User: The target is COG1872, from a hydrothermal vent metagenome.

Target sequence: MQREKSSHSDSPTKNYLSPAPDKAGIYLKVILQPGASKEMIVGPYQGSLKVKVNSRPVEGAANKNLVALISKSMHVAKSSIVIKQGKTSRSKVLLIKGITMNEADKYIDAVIAKSNR

Starting nanobody, numbered sequentially along the chain: QVQLQESGGGTVQPGGSLKLSCSAAPEPGWNILDMGWFRQAPGQEREFVAGIYWDDGSTYYADSVKGRFTISRDNAMNAVYLQMNSVKAEDTAVYYCAAVLWSRRGDIITIRFYWGQGTQVTVSS

Structure prediction before any mutation:
């Protein structure tokens, strides 16, 4: 039971990405660090993608900044990004439409490499 | 493992109709993110058929079934249905109910994908 699922989905760098069933989108797990001086995608953290946002502790502001950052980083329209779970929580599940797993993986890797010098 | 209970498979004539059903029984602390159907014909890879996002009930379809198949749900019963109309020989396959579940423990979210055992649909001509 564990063999097929755990052997291919347990990579730390891929735990934050899951394909949506139609392959026309992906699920992205995010954990926010609010109140940062610089907004950036940091990297993998405990199976999620850690993201710094420069926002007040107002739920709407942090979510808006997150969507804008992901939109820019993954080259998708903001309207293609939906917060499916965790609107009031630091850890969130996003659905990102109009992007493949391969594209998302490539863009995130590039952004992590660029933003961390 | 989550229990996915499928029913409704069988033999149907071309142009006919068939309705598949699936219910999910998630363990405590697990919630449905998405449910839907995949299918696999002999010698083919498993392919997506139709899905429904559990938060708002919006539906999406593979191009090969648009206009012929309709997915629906009963949110209270954790059930999903596939109405198959105007079936063709190419629709012959094992149909798998699928569910994407999620759970939260503190800041850690886990997402898991589950399959049913499959139900055979045969379009005989």
């Amino acid at each position: 039971m564990q063999r097929e699922k755990s052997s291919h989905s347990d990579s730390p760098t891929k735990n934050y990405l899951s394909p949506a069933p139609d392959k026309a989108g992906i699920y992205l797990k995010v954990i926010l660090q609010p109140g940062a001086s610089k907004e950036m995608i940091v990297g993998p953290y405990q199976g999620s993608l850690k993201v710094k946002v420069n926002s007040r502790p107002v739920e709407g502001a942090a979510n808006k900044n997150l969507v804008a950052l992901i939109s820019k980083s993954m080259h998708v329209a903001k309207s293609s990004i939906v917060i499916k779970q965790g609107k009031t929580s630091r850890s969130k599940v996003l659905l990102i439409k109009g992007i493949t797993m391969n594209e998302a993986d490539k863009y995130i890797d590039a952004v992590i490499a660029k933003s961390n010098r | 493992q989550v229990q996915l209970q499928e029913s409704g498979g069988g033999t149907v004539q071309p142009g006919g109709s068939l309705k598949l059903s699936c219910s999910a029984a998630p363990e405590p602390g697990w919630n449905i993110l998405d449910m839907g159907w995949f299918r696999q014909a002999p010698g083919q890879e498993r392919e997506f058929v139709a899905g429904i996002y559990w938060d708002d009930g919006s539906t999406y379809y593979a191009d090969s079934v648009k206009g012929r198949f309709t997915i629906s749900r009963d949110n209270a019963m954790n059930a999903v249905y596939l109405q198959m109309n105007s079936v063709k020989a190419e629709d012959t396959a094992v149909y798998y109910c699928a569910a994407v579940l999620w759970s939260r423990r503190g800041d850690i979210i886990t997402i898991r994908f589950y399959w049913g055992q499959g139900t055979q649909v045969t379009v005989s001509s």

Model: Every structure and binding outcome discussed here is a computational prediction rather than a measurement.

User: The starting nanobody is the first reference. Its L33 in CDR1 packs against target Y27, and V100 in CDR3 against target P21. Does the L33Y/V100I variant lose affinity?

Model: Yes, it is predicted to lose affinity, and it has no reliable pose. Both side chains grow, so crowding is possible, but neither can be blamed alone.

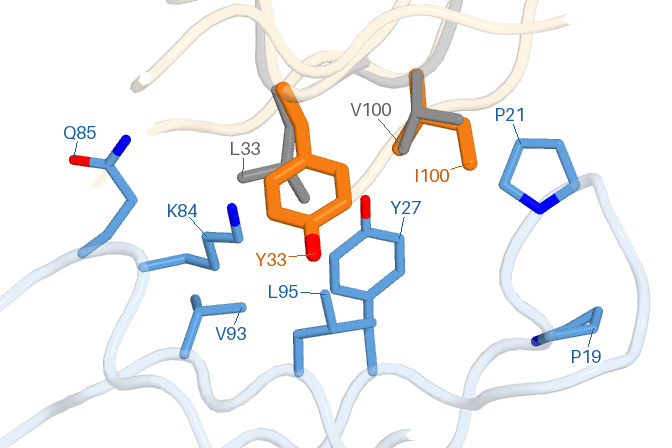
L33Y/V100I is overlaid on the reference pose near target P21 and Y27, with old side chains gray, new ones orange and target residues blue. Here and below, any dashes link polar atoms that lie close in one sampled model; the text goes by what most predictions agree on, which may be fewer bonds.

User: In CDR3, T110 grazes target K29, I111 packs against it, and Y114 has no steady contact. True or false: compared with the reference, T110S/I111V/Y114F changes binding very little.

Model: False; predicted binding deteriorates, and the placement is uncertain. Trimming two side chains may weaken the packing around target K29.

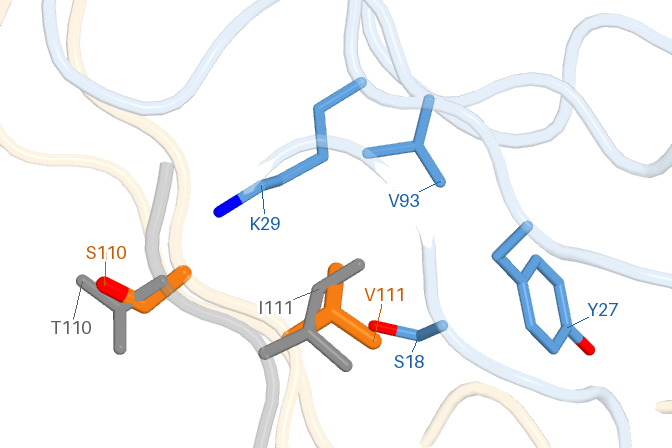
T110S and I111V are shown with target S18, Y27, K29 and V93.

User: In CDR2, D55 forms a salt bridge with target K84, which D56 only brushes. Say what D55P/D56A/Y114F does to the interaction.

Model: It loosens the predicted interaction, leaving no dependable pose. Two negative charges disappear beside a lysine, and proline may also distort the loop.

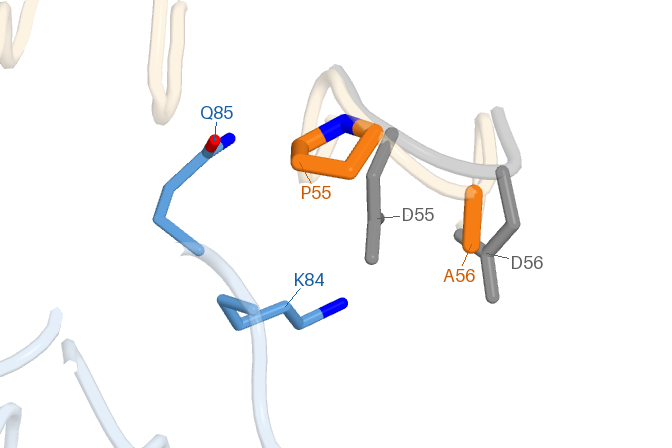
D55P and D56A are overlaid on the reference pose beside target K84 and Q85.

User: Y53 in CDR2 rests on target L95, while I108 in CDR3 hardly reaches target Q46. Would Y53W/I108T be a gain or a loss?

Model: A predicted loss, with the pose unresolved. Tryptophan may fit poorly beside target L95, though threonine could also affect the shape of CDR3.

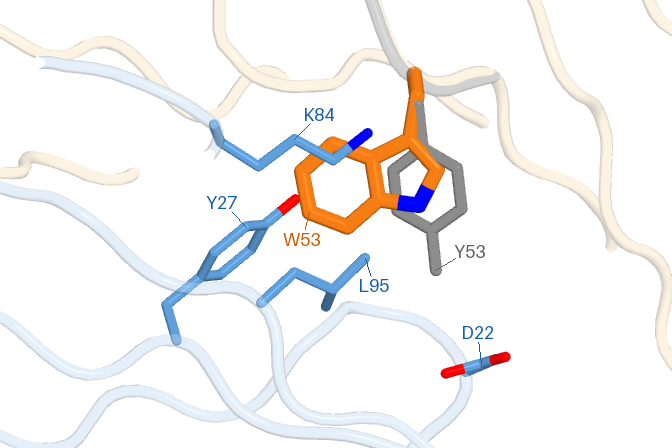
Y53W is overlaid on the reference pose near target Y27, K84 and L95.

User: In CDR3, R104 hydrogen-bonds to target S89 and to the side chain and backbone of S91. F113 skims target P21. Does R104K/F113S do anything to binding at all?

Model: Yes, it strengthens predicted binding and becomes the reference. K104 keeps only the bond to target S89. S113 packs against and hydrogen-bonds to target H8, and its backbone bonds to target S7. Binder V100 adds contact with target Y27. These gains may outweigh the lost bonds, though the two mutations are not separated.

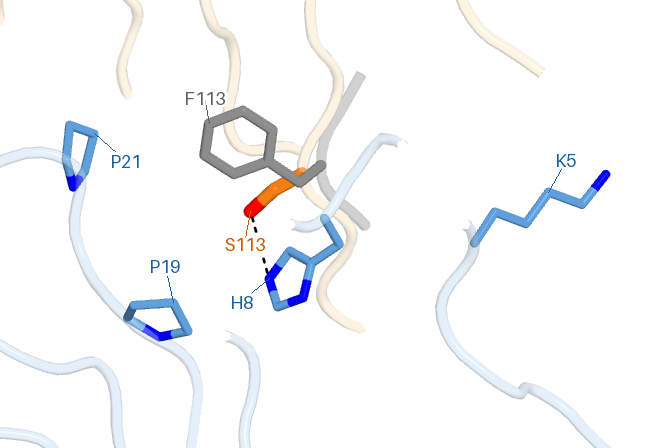
F113S is shown with target K5, H8, P19 and P21.

User: I109 in CDR3 makes a backbone hydrogen bond to target K29 and packs against K29, S91, K92 and V93. S113 holds target S7 and H8. What happens to binding when the nanobody carries I109V/S113T?

Model: Binding probably deteriorates, and the prediction gives no trustworthy pose. Even these conservative changes could matter, since valine fills less of a well-surrounded site and threonine adds a branch.

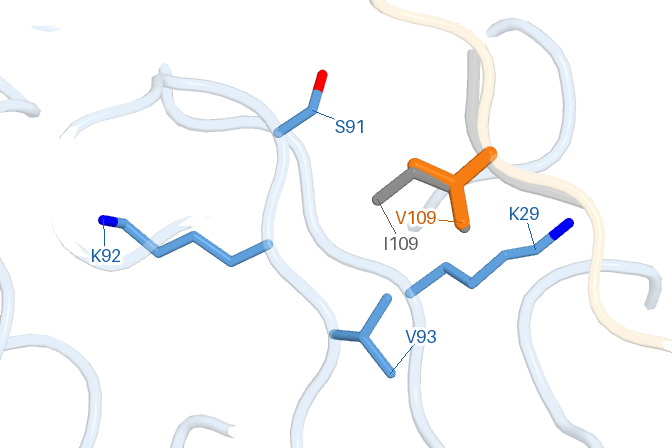
I109V is shown with target K29, S91, K92 and V93.

User: I108 now lightly touches target Q46 and S91, and S113 still bonds to target S7 and H8. Does the I108T/S113Q variant lose affinity?

Model: Yes, predicted affinity falls sharply, with no clear placement. Glutamine may be unable to reproduce serine's short-range bonding, but threonine at 108 could contribute too.

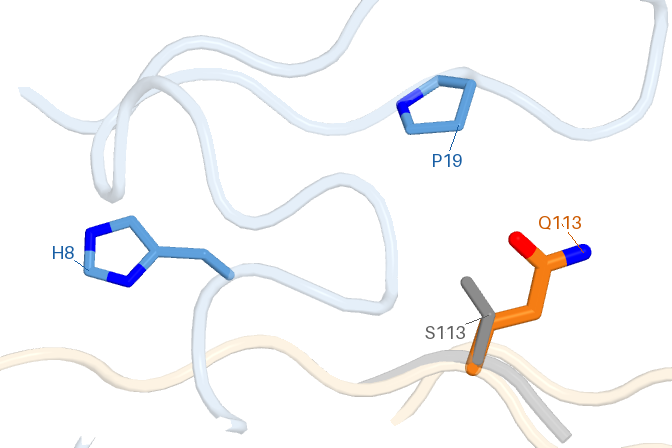
S113Q is shown with target H8 and P19.

User: Take those same two residues and contacts. True or false: I108S/S113G changes binding very little.

Model: False; modelled binding deteriorates greatly, again without a settled pose. Glycine removes the hydroxyl and adds flexibility. Every variant so far with a polar residue at 108 does worse, so isoleucine may support the loop, although it never changes alone.

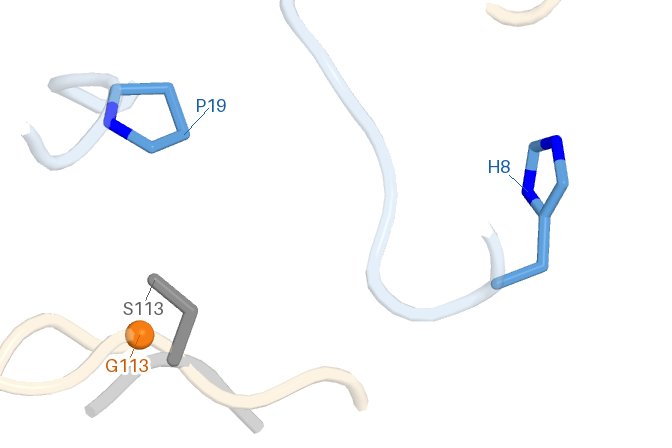
S113G is shown with target H8 and P19.

User: D34 in CDR1 packs against target P21 and Y27 and hydrogen-bonds to Y27. K104 bonds to target S89. Say what D34W/K104R does to the interaction.

Model: It tightens the predicted interaction greatly and becomes the reference. R104 regains both bonds to target S91, plausibly because arginine offers more hydrogen-bond donors than lysine. W34 touches only target P21.

The pose also shifts. Binder Y53 packs against and bonds to target Y27, and binder D56 forms a salt bridge with target K84. Binder F48, Y60 and V100 lose contact with target P21, D22 and Y27, respectively. With so much rearranged, neither mutation earns sole credit.

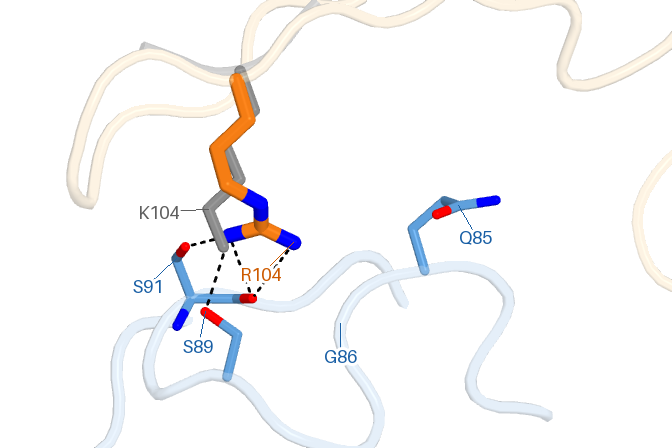
K104R is shown with target Q85, G86, S89 and S91.

User: Binder D55 and D56 now both form salt bridges with target K84. Would D55A/D56S be a gain or a loss?

Model: A large predicted loss. The nanobody adopts a different pose, and neither new residue keeps a steady contact. This suggests that negative charge facing target K84 helps position CDR2.

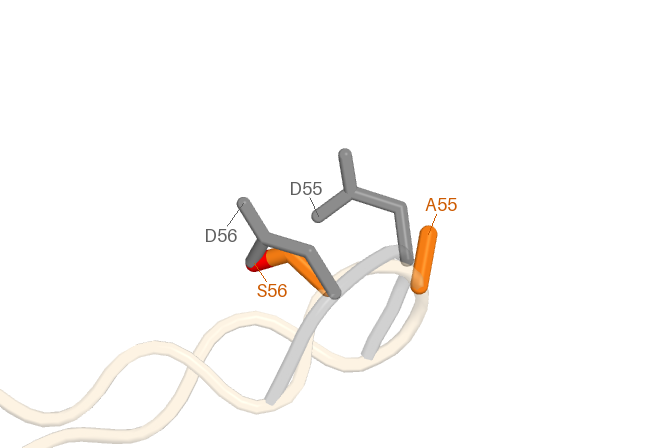
D55A/D56S is shown with the old binder overlaid on the new pose and no target residue close enough to draw.

User: W34 rests on target P21, S113 now just grazes target M1, and Y114 has no lasting contact. Does W34D/S113W/Y114L do anything to binding at all?

Model: Yes, it is predicted to strengthen binding, and it becomes the reference. W113 packs against target P19, A20 and P21 and hydrogen-bonds to the P19 backbone. D34 keeps the P21 contact and restores the bond to target Y27, while L114 makes no steady contact. Binder F48 returns to target P21, Y53 leaves target Y27, and D56 loses its salt bridge.

Tryptophan offers both a broad ring for the prolines and a hydrogen-bond donor, which may explain the gain, though its effect is not isolated.

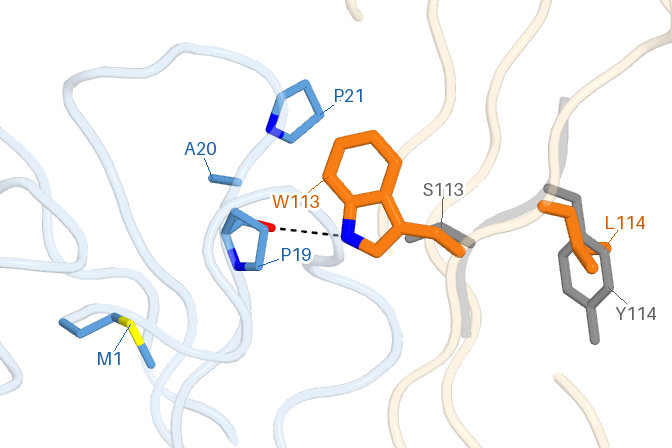
S113W and Y114L are shown with target M1, P19, A20 and P21.

User: L33 lies against target Y27, and Y53 against target K84 and L95. D107 in CDR3 packs against target I31 and forms a salt bridge with R90. What happens to binding with L33P/Y53E/D107A?

Model: Binding probably deteriorates severely, as the prediction finds no convincing pose. Two packing side chains and a charge pair are replaced together, and any of them could matter.

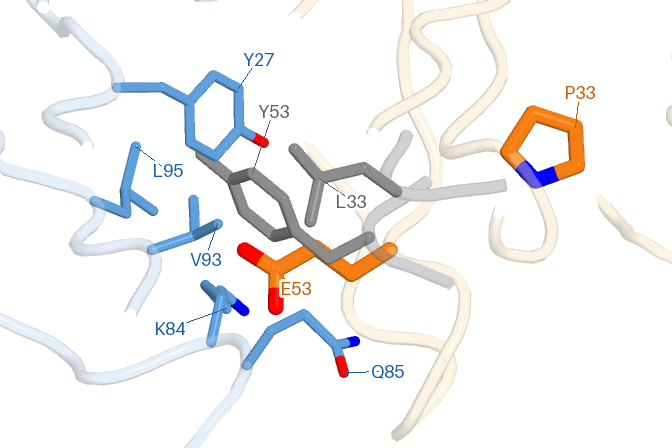
L33P and Y53E are overlaid on the reference pose near target Y27, K84 and L95.

User: In CDR3, W102 packs against target Q85, and I111 against target S18, K29 and V93. Does the W102L/I111D variant lose affinity?

Model: Yes, a great deal of predicted affinity is lost, and the pose is uncertain. Aspartate might seem a match for target K29, but this site probably favors nonpolar packing against the lysine's carbon chain and V93. Shrinking W102 may add to the cost.

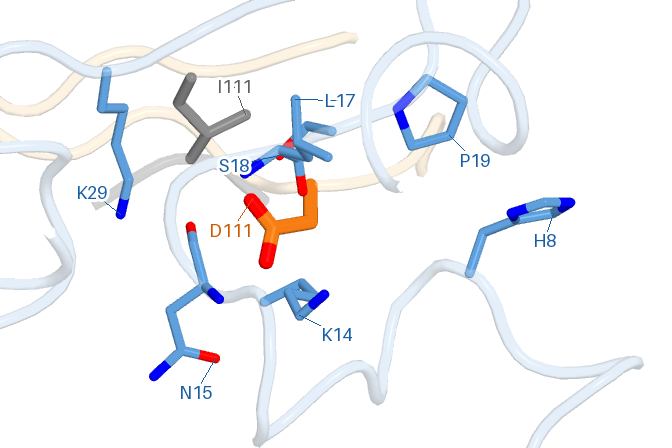
I111D is overlaid on the reference pose near target S18, P19 and K29.

User: Binder D55 pairs with target K84, and binder D107 with target R90 beside I31. True or false: D55E/D107F changes binding very little.

Model: False; computed binding deteriorates sharply, with no reliable placement. Phenylalanine cannot form the salt bridge to R90. Glutamate keeps its charge, so its extra length may or may not contribute.

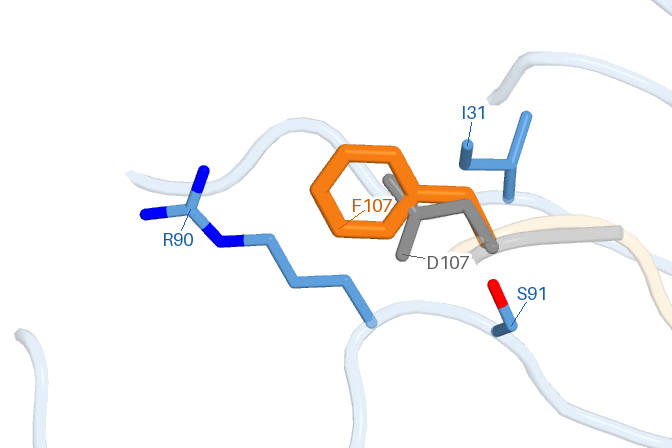
D107F is shown with target I31, R90 and S91.

User: W102 meets target Q85, R104 bonds to target S89 and S91, and I111 contacts target S18, K29 and V93. Say what W102F/R104Q/I111L does to the interaction.

Model: It loosens the predicted interaction greatly. F102 still packs against target Q85, but Q104 only brushes the two serines, and L111 trades its three partners for target Y27. Binder D107 gains a backbone bond to target S91, which apparently cannot offset the lost arginine bonds and altered packing.

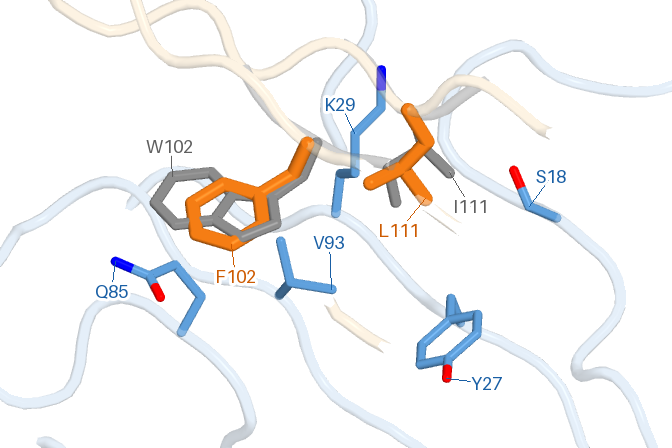
W102F and I111L are shown with target Y27, K29, Q85 and V93.

User: L33 packs against target Y27, and D55 has its salt bridge to target K84. Would L33Q/D55G be a gain or a loss?

Model: A large predicted loss, without a dependable pose. Glycine removes the charge pair and glutamine makes a nonpolar contact polar, so either could be responsible.

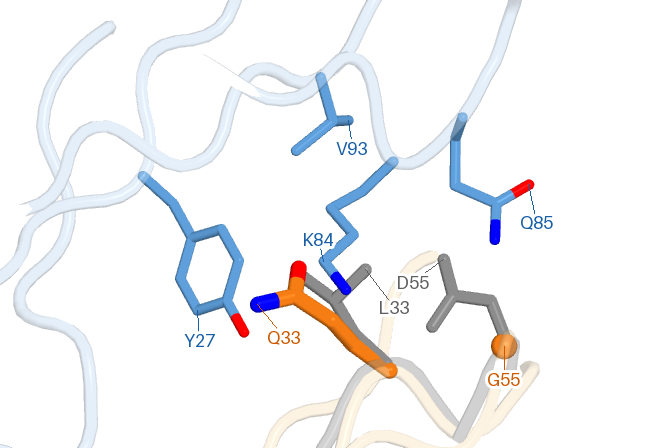
L33Q/D55G is overlaid on the reference pose near target Y27 and K84.

User: R104 bonds to target S89 and S91, while D107 contacts target I31 and R90. Does R104G/D107F do anything to binding at all?

Model: Yes, it weakens predicted binding greatly. G104 has no steady contact. F107 packs against target I31 and R90 and makes a backbone bond to S91, but the salt bridge is gone. Packing seems a poor substitute for the polar contacts here.

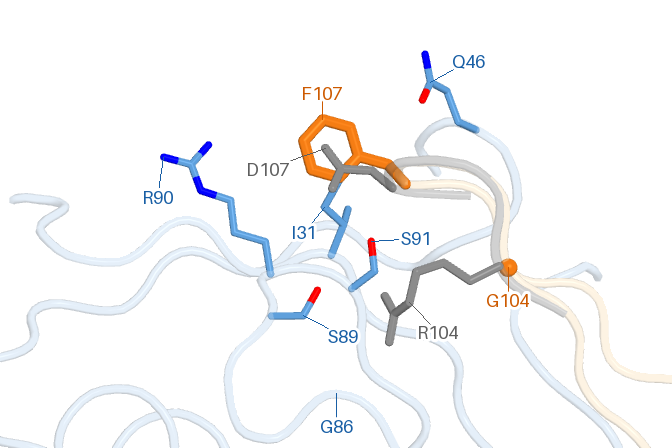
R104G/D107F is shown with target I31, S89, R90 and S91.

User: Y53 packs against target K84 and L95, D55 pairs with K84, and D107 pairs with target R90 beside I31. What happens to binding with Y53R/D55Y/D107M?

Model: Predicted binding deteriorates heavily, and the pose shifts. R53 keeps target L95 and gains a salt bridge to target D22. Y55 packs against target K84, and M107 against target I31, with a backbone bond to S91. Both original salt bridges vanish, as does the bond from binder W113 to target P19. One new charge pair apparently cannot replace them.

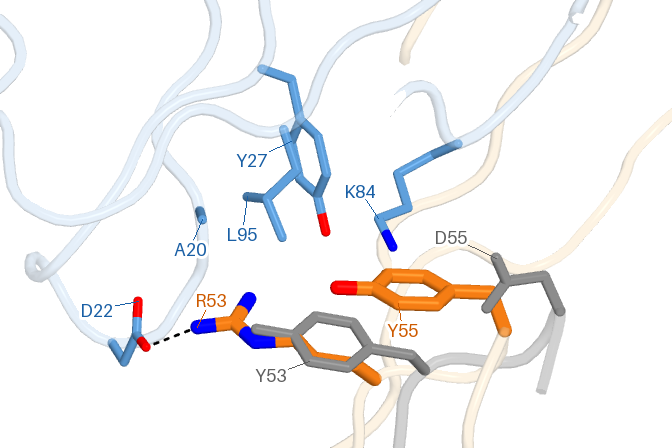
Y53R and D55Y are shown with target D22, K84 and L95.

User: Which design is best overall, and what does this target want from a binder?

Model: The best is the W34D/S113W/Y114L variant. Positions 34 and 104 are back to their original residues, so it differs from the start only by F113W/Y114L. It is predicted to bind far better, with a confidently modelled interface.

Final sequence: QVQLQESGGGTVQPGGSLKLSCSAAPEPGWNILDMGWFRQAPGQEREFVAGIYWDDGSTYYADSVKGRFTISRDNAMNAVYLQMNSVKAEDTAVYYCAAVLWSRRGDIITIRWLWGQGTQVTVSS

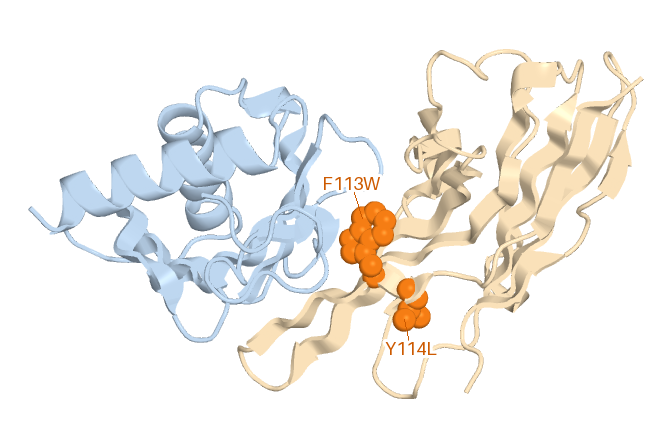
The final complex has the target in pale blue, the binder in pale orange and the side chains that differ from the start as orange spheres.

The predictions favor a nonpolar, largely aromatic surface around target P19 to P21. Binder W113 covers that stretch, while F38, F48, Y60 and V100 also meet P21. Binder L33 and D34 engage target Y27, Y53 rests on target K84 and L95, and W102 on target Q85. Isoleucines at binder 109 and 111 suit the strand surface around target K29 and V93.

They also favor three polar anchors: aspartate at binder 55 for target K84, aspartate at 107 for target R90, and arginine at 104 for target S89 and S91.

Since mutations always come in groups, individual roles remain inferences. The predictions argue against trading those anchors for neutral side chains, trimming or reshaping the two isoleucines, and putting polar residues at binder 33, 108 or 111.